Mutating a nanobody against L-dopachrome isomerase

The target is L-dopachrome isomerase from Eubacteriales.

Target sequence: MPFIHVRTSGKISAEQKQELKADFGKQIGLLPGKTEQWLMIQFEEGCGLYFQGNEDPCALLDISVYGGAGSEAYENLTRALSGDIEKVLGIPGNRIYVKYAETEYWGWNKENF

Starting nanobody, numbered sequentially: QVQLVESGGGLVQAGGSLRLSCAASGSEFRILDMGWYRQAPGKQRELVAVIIGSRITDYADSVEGRSTISSDNAKNTVYLQLSSLKPEDTAVYYCNANIYLLTRRRRFPYYWGQGTQVTVSS

Co-folded model of the target and the binder:
């Protein structure tokens, strides 16, 4: 039950969204128990984002996780997703934040897990 | 702390079946998900099946239609029924669980079993 919320100051084309969706789907298995079948992705483009006091291209990946993963799994996922954003959107890695929020409650189809 | 104990591995002929079990034990915990991974010699560990919240199941393509994961919540136990076994299913099978430790707020460690060997002969 992972949710990846991509926020960026730039535009994301339909082709870029498809490419990132495919890449994130392959990478989410770096978190134990997580698969693309249960992955939700939101692309939020054209955001008024400032980093280091300027509007140069930047992104925030805000990732929600049912349960948790170890620090190594998160390190590996951060590396992989940041690489995908850099490759597809051209945003340099030093302007990409990745943040994780863990929760013990997640609902689907009218019930919590 | 929590322990995962696996059982049910062994030697079986191609076309046969096996049932793997994984029991979680310890004090003051809640299971968030449990699953099975496998690792064949020279390969990376791969997901086989997972059950989340005792109701959501997911399967690797290689075992879909030939496997069933289920749980017995009263026993904190998860089962993997494998059928129509093939030589390529030969691997060490590992149980995995994501656990909420009720005495350690917002801590969701993963636990792994020691592994159980499944060998499928032709």
């Amino acid at each position: 039950m992972p949710f990846i919320h991509v926020r960026t100051s730039g535009k994301i084309s339909a082709e870029q969204k498809q490419e990132l969706k495919a890449d994130f789907g392959k990478q989410i298995g770096l978190l134990p128990g997580k698969t693309e079948q249960w992955l939700m992705i939101q692309f939020e483009e054209g955001c008024g984002l400032y980093f280091q006091g300027n509007e140069d291209p930047c992104a925030l990946l805000d990732i929600s996780v049912y349960g948790g993963a170890g620090s190594e799994a998160y390190e590996n996922l951060t590396r992989a997703l940041s690489g995908d954003i850099e490759k597809v959107l051209g945003i340099p890695g030093n302007r990409i934040y990745v943040k994780y929020a863990e929760t013990e409650y997640w609902g689907w189809n009218k019930e919590n897990f | 702390q929590v322990q995962l104990v696996e059982s049910g591995g062994g030697l079986v002929q191609a076309g046969g079946s096996l049932r793997l079990s994984c029991a979680a034990s310890g004090s003051e915990f809640r299971i968030l998900d449990m699953g099975w991974y496998r690792q064949a010699p020279g390969k990376q560990r791969e997901l086989v099946a997972v059950i989340i919240g005792s109701r959501i199941t997911d399967y690797a393509d290689s075992v879909e239609g030939r496997s069933t994961i289920s749980s017995d919540n009263a026993k904190n136990t998860v089962y993997l029924q494998l059928s129509s076994l093939k030589p390529e299913d030969t691997a060490v099978y590992y149980c995995n669980a994501n656990i909420y430790l009720l005495t350690r707020r917002r801590r969701f460690p993963y636990y792994w079993g020691q592994g159980t060997q499944v060998t499928v002969s032709s």

All structures and mutation effects described here come from computation, not from experiment.

1. Q: What does G53L+F108R do to the starting nanobody? A: Predicted binding is much weaker, and the start remains the working design. In CDR3, Phe108 lies against target Gly67, Gly68 and Glu102 through Glu104, while the binder's Gly53 grazes target Phe113. The mutant cannot be placed reliably, so blaming the lost ring is only an inference.

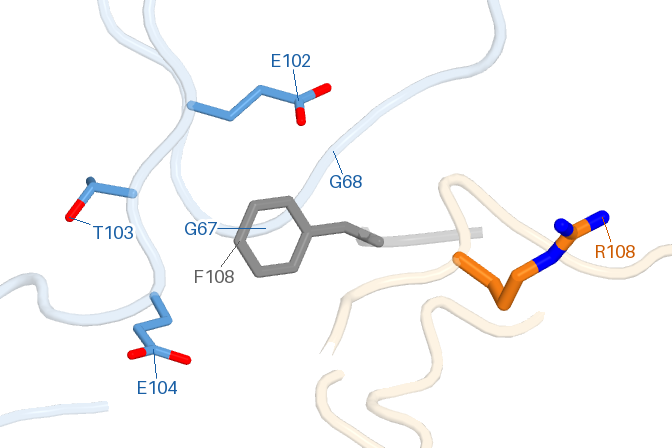
F108R beside target Gly67, Gly68 and Glu102 through Glu104, with the old side chain gray, the new orange and the target blue. In every panel, a dashed line is a polar contact in that particular model; the discussion ignores those that don't recur across predictions.

2. Q: How does R55K+Y100L+P109Y fare? A: Predicted affinity rises, and all three mutations are kept. Lys55 retains the salt bridge to target Glu111 but drops arginine's other contacts, Leu100 still rests on target Glu104, and Tyr109 makes no lasting contact. The benefit may be indirect: binder Arg30 gains a salt bridge to Glu104, and binder Asn98 a hydrogen bond to the target's Tyr66 backbone.

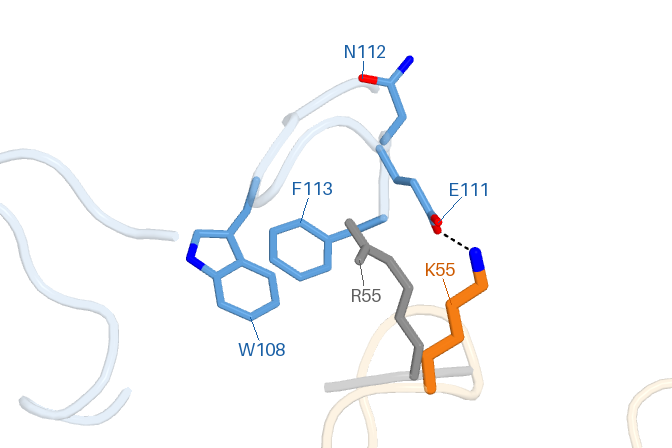
R55K with target Trp108, Glu111 and Phe113.

3. Q: What follows from R30E+F108Y? A: The pair is predicted to impair binding and is dropped. Tyr108 adds hydrogen bonds to target Glu104, but Glu30 loses arginine's salt bridge and backbone hydrogen bonds. A carboxylate probably suits this acidic patch poorly, though either mutation could contribute.

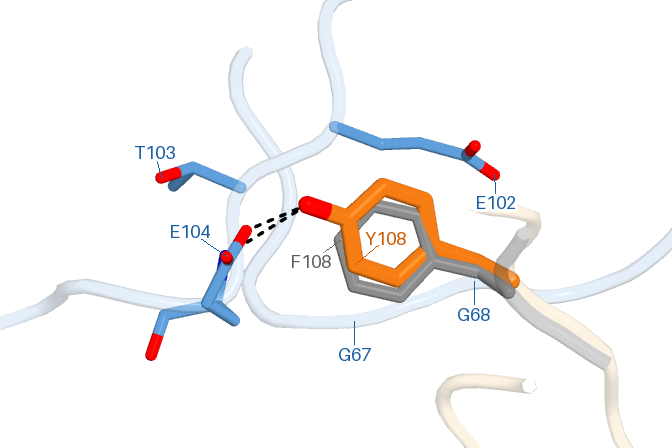
F108Y with target Gly67, Gly68 and Glu104.

4. Q: What is the effect of N98D+L100W? A: It is strongly disfavored by the calculation. In the working design, Asn98 hydrogen-bonds to the backbone of target Tyr66 and Gly68. Aspartate's side chain cannot donate such bonds, and tryptophan might crowd target Glu104, but there is no dependable mutant structure to check either idea.

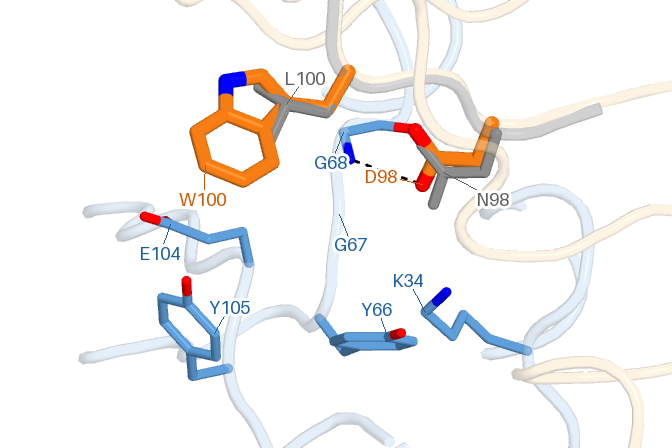
N98D+L100W near target Tyr66, Gly68 and Glu104.

5. Q: How does L32K+I52P+L101D compare? A: Predicted affinity falls sharply, and the binding arrangement becomes uncertain. Binder Leu32 and Ile52 both touch target Tyr66, with Ile52 also reaching Met1 and Phe113, whereas binder Leu101 has no steady partner. A charge and a proline plausibly disrupt this hydrophobic cluster.

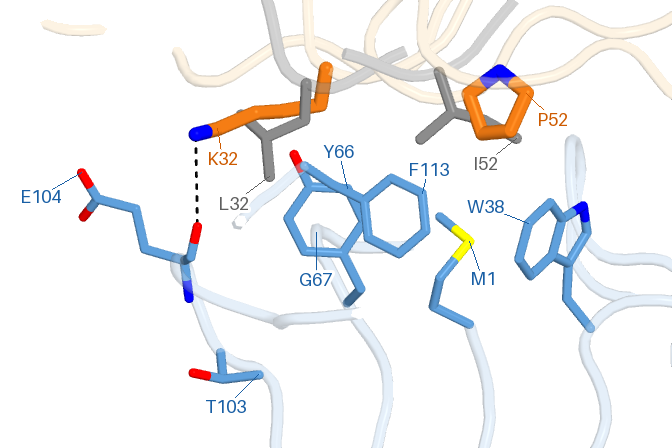
L32K+I52P around target Met1, Tyr66 and Phe113.

6. Q: What happens with N98D+F108Y? A: Predicted binding is weaker. Both original residues contact the target's Gly67 and Gly68, and the mutant has no trustworthy placement. Both designs containing Asp98 lose ground, which suggests the amide matters without isolating its role.

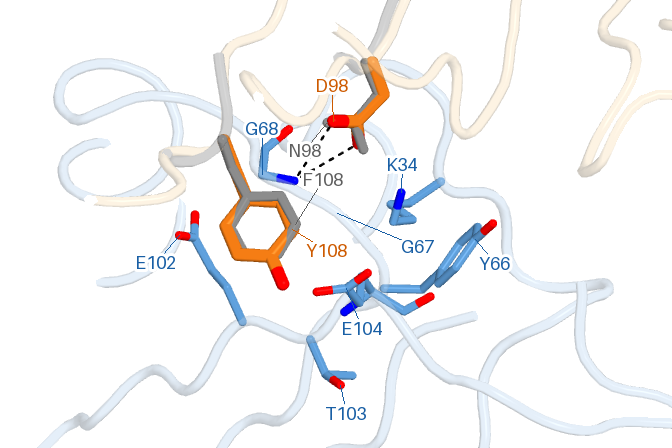
N98D+F108Y beside target Tyr66 through Gly68 and Glu104.

7. Q: What about L32G+V50Y+Y110F? A: It is predicted to weaken binding greatly. Glycine removes the side chain that meets target Tyr66, tyrosine adds bulk near target Gly33, and phenylalanine removes a hydroxyl near target Pro32 and Ala69. Without a reliable model of the complex, the cause stays open.

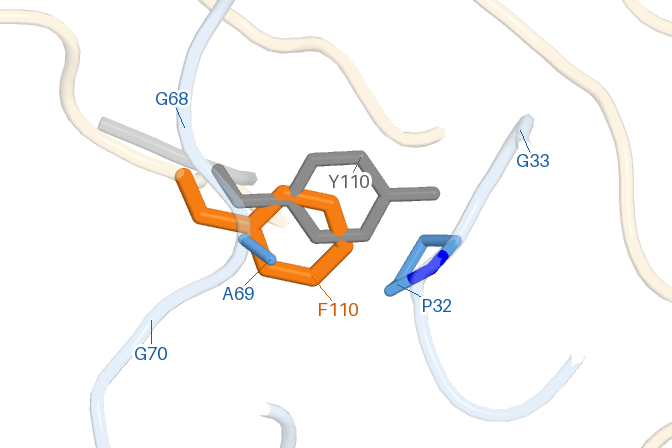
Y110F with target Pro32 and Ala69.

8. Q: What does L32I+I56F do? A: It is predicted to improve binding and joins the working design. Ile32 keeps target Tyr66 and adds Gly67, while Phe56 keeps target Trp38, Trp108 and Phe113 and adds Glu111. A ring may fill this aromatic patch better, although the mutations are not tested separately. The bonds that binder Arg30 and Asn98 gained in step 2 disappear.

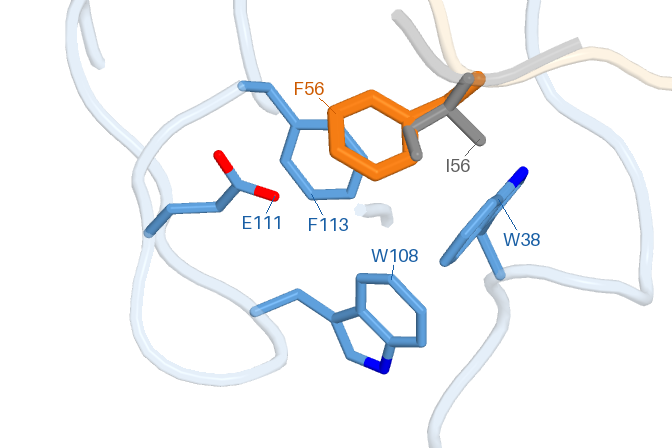
I56F among target Trp38, Trp108, Glu111 and Phe113.

9. Q: How does Y110D fare? A: It is favored by the calculation and carried forward. Asp110 still contacts target Pro32 and Ala69, and the binder's framework residues Tyr37 and Trp112 now settle against Pro32. The smaller side chain may let the framework come closer.

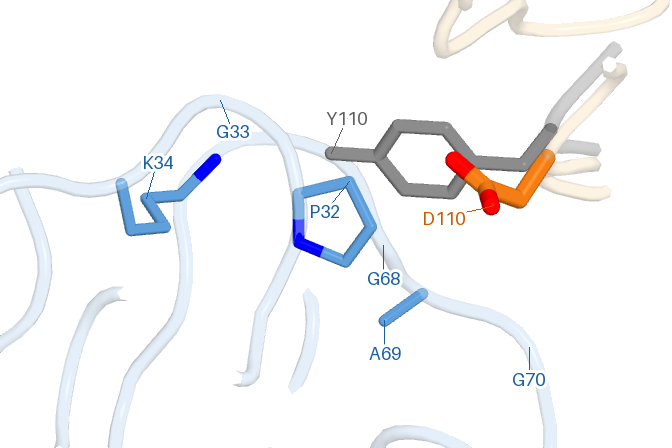
Y110D beside target Pro32 and Ala69.

10. Q: What does F108Y do alone? A: Predicted affinity falls, so phenylalanine stays. Tyr108 gains a hydrogen bond to the target's Glu104 backbone but loses contact with Thr103. Elsewhere, binder Asp110 gains a bond to target Gly70, while binder Tyr37 leaves target Pro32 and binder Asp58 loses its bond to target Trp38. Accommodating the hydroxyl seems to shift the wider interface.

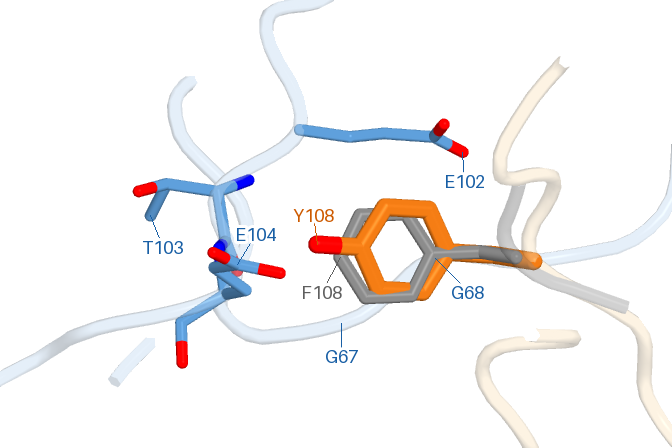
F108Y against target Glu102, Thr103 and Glu104.

11. Q: What comes of I52L+D58Y? A: The pair is disfavored by the calculation. Leu52 keeps isoleucine's partners, whereas Tyr58 touches target Thr35 and Gln37 without aspartate's hydrogen bonds to them and to Trp38. Those missing bonds are the likelier cause.

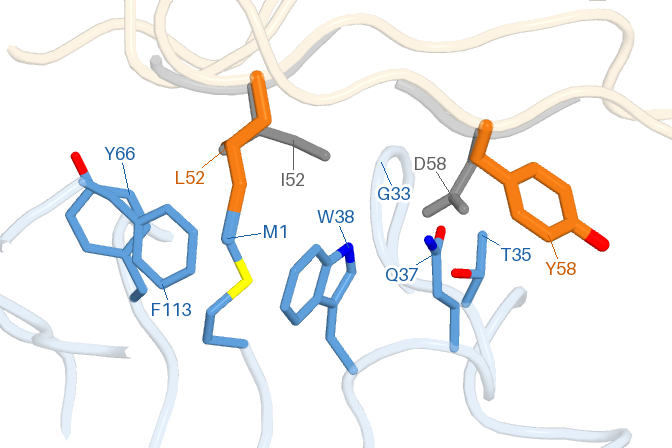
I52L+D58Y with target Met1, Thr35, Gln37 and Tyr66.

12. Q: How does F56W+D58K+N98Q compare? A: Predicted binding is far weaker. Trp56 loses target Trp38, Lys58 only brushes target Thr35 and Gln37, and Gln98 gives up the hydrogen bond to target Gly68. Each replacement is larger and may overfill its site.

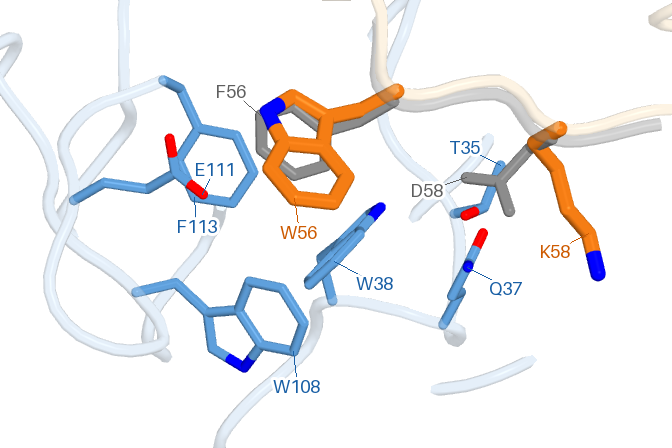
F56W+D58K near target Thr35, Gln37, Trp38 and Trp108.

13. Q: What is the effect of D58N? A: Predicted binding is essentially unchanged, and Asp58 stays. Asparagine loses target Thr35 but still hydrogen-bonds to Gln37 and Trp38, suggesting that these bonds matter more than the negative charge.

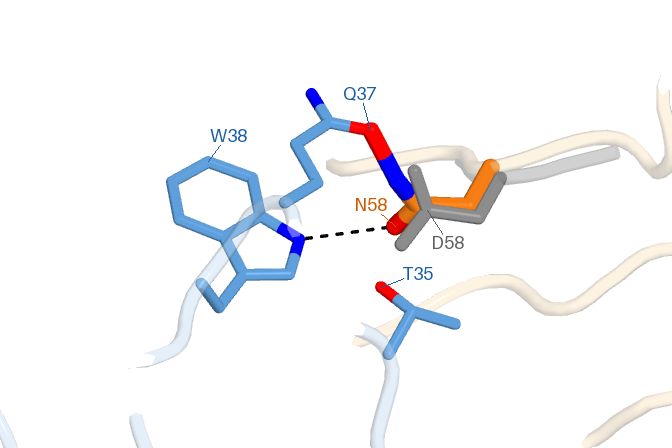
D58N with target Thr35, Gln37 and Trp38.

14. Q: What happens with F108T? A: Predicted affinity falls steeply. Threonine reaches target Gly67 and Gly68 but not Glu102 through Glu104, and binder Asn98 no longer packs against Gly68. A short side chain apparently cannot span both target segments.

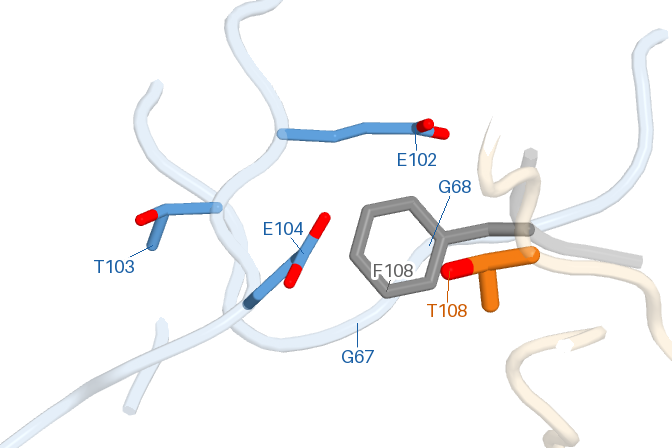
F108T beside target Gly67, Gly68 and Glu102 through Glu104.

15. Q: And with F108K? A: It is predicted to impair binding severely. Lysine holds no stable contact, despite the nearby target Glu102 and Glu104. The site seems to reward a flat ring lying on exposed backbone more than a complementary charge.

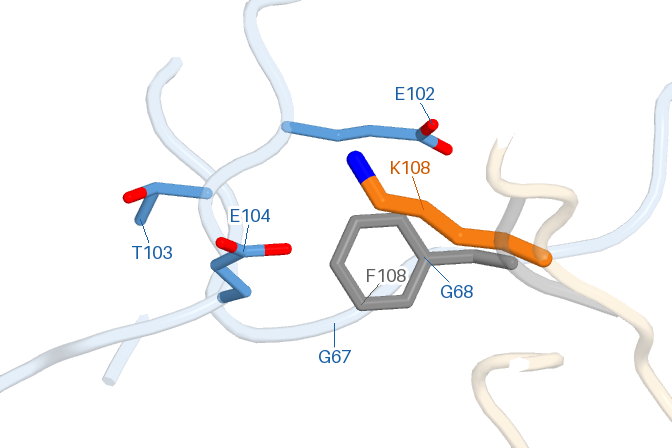
F108K near target Gly67, Glu102 and Glu104.

16. Q: What does the reversion K55R do? A: Predicted affinity is about the same, and Lys55 stays. Arginine keeps the salt bridge to target Glu111 and adds a hydrogen bond to the target's Asn112 backbone. Either positive residue appears sufficient.

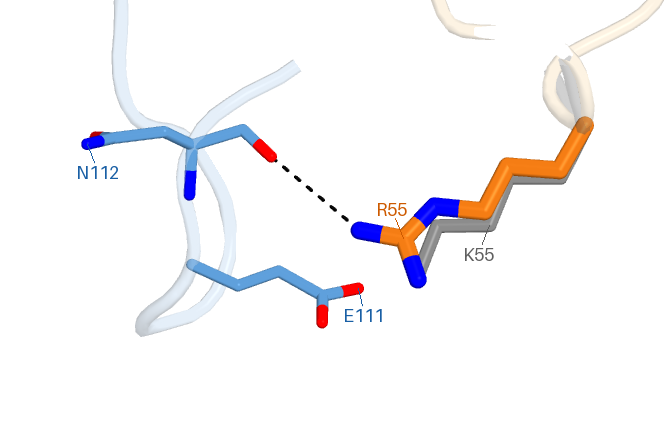
K55R with target Glu111 and Asn112.

17. Q: How does F56Y+D58Y+D110W fare? A: It is predicted to weaken binding. Tyr56 gains a hydrogen bond to target Glu111, but Tyr58 again lacks aspartate's bonds. Binder Trp110 shifts to target Ala69 and Gly70, and neither it nor binder Trp112 touches target Pro32. These losses probably outweigh the new bond.

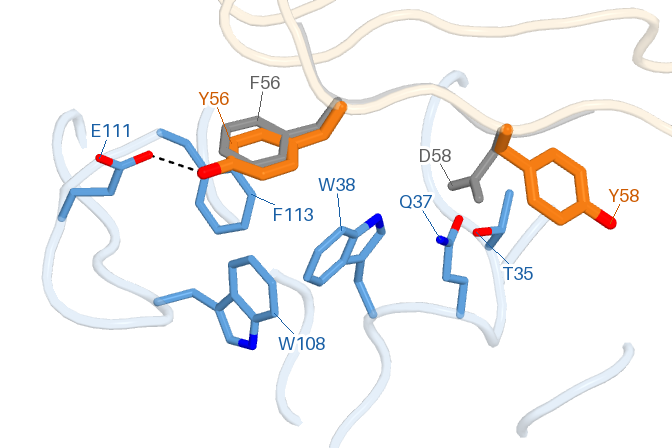
F56Y+D58Y around target Gln37, Trp38, Trp108 and Glu111.

18. Q: What follows from G53Y+R106Y? A: The pair is heavily disfavored by the calculation. Tyr106 forfeits arginine's salt bridge to target Glu104, Tyr53 finds no steady partner, and binder Asp58 loses its bond to target Trp38. Lost charge pairing, added bulk in CDR2, or both may be responsible.

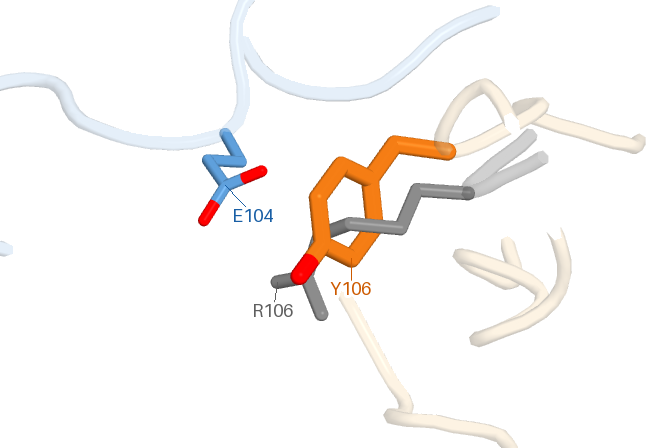
R106Y beside target Glu104.

The best design is the one reached in step 9, carrying L32I+R55K+I56F+Y100L+P109Y+Y110D. Its predicted binding is much stronger than the start's, with moderate confidence in the modelled interface.

Final sequence: QVQLVESGGGLVQAGGSLRLSCAASGSEFRIIDMGWYRQAPGKQRELVAVIIGSKFTDYADSVEGRSTISSDNAKNTVYLQLSSLKPEDTAVYYCNANILLLTRRRRFYDYWGQGTQVTVSS

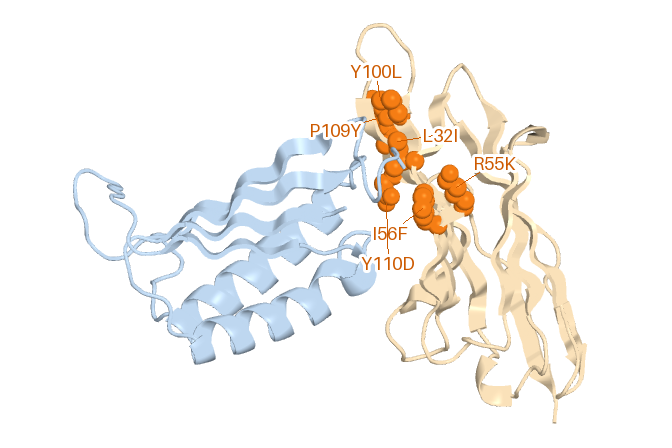
The final complex, with the target pale blue, the binder pale orange and the mutated side chains as orange spheres.

The predictions favor a binder with phenylalanine at 108, spanning the target's Gly67, Gly68 and Glu102 through Glu104. They also favor hydrophobic side chains at 32 and 52 around target Tyr66, Phe56 (tested together with Ile32) in the target's aromatic patch, and compact aspartate over tyrosine at 110.

Around this packing, the favored designs carry aspartate or asparagine at 58, Arg30 and Asn98 for hydrogen bonds to the target backbone, and matched charges: binder Asp33 with target Lys34, lysine or arginine at 55 with target Glu111, and binder Arg106 with target Glu104.

The clearest things to avoid are threonine, lysine and even tyrosine at 108. Larger residues at 53 or 58 and replacements of Asn98 are also disfavored, though that evidence comes only from combined mutations.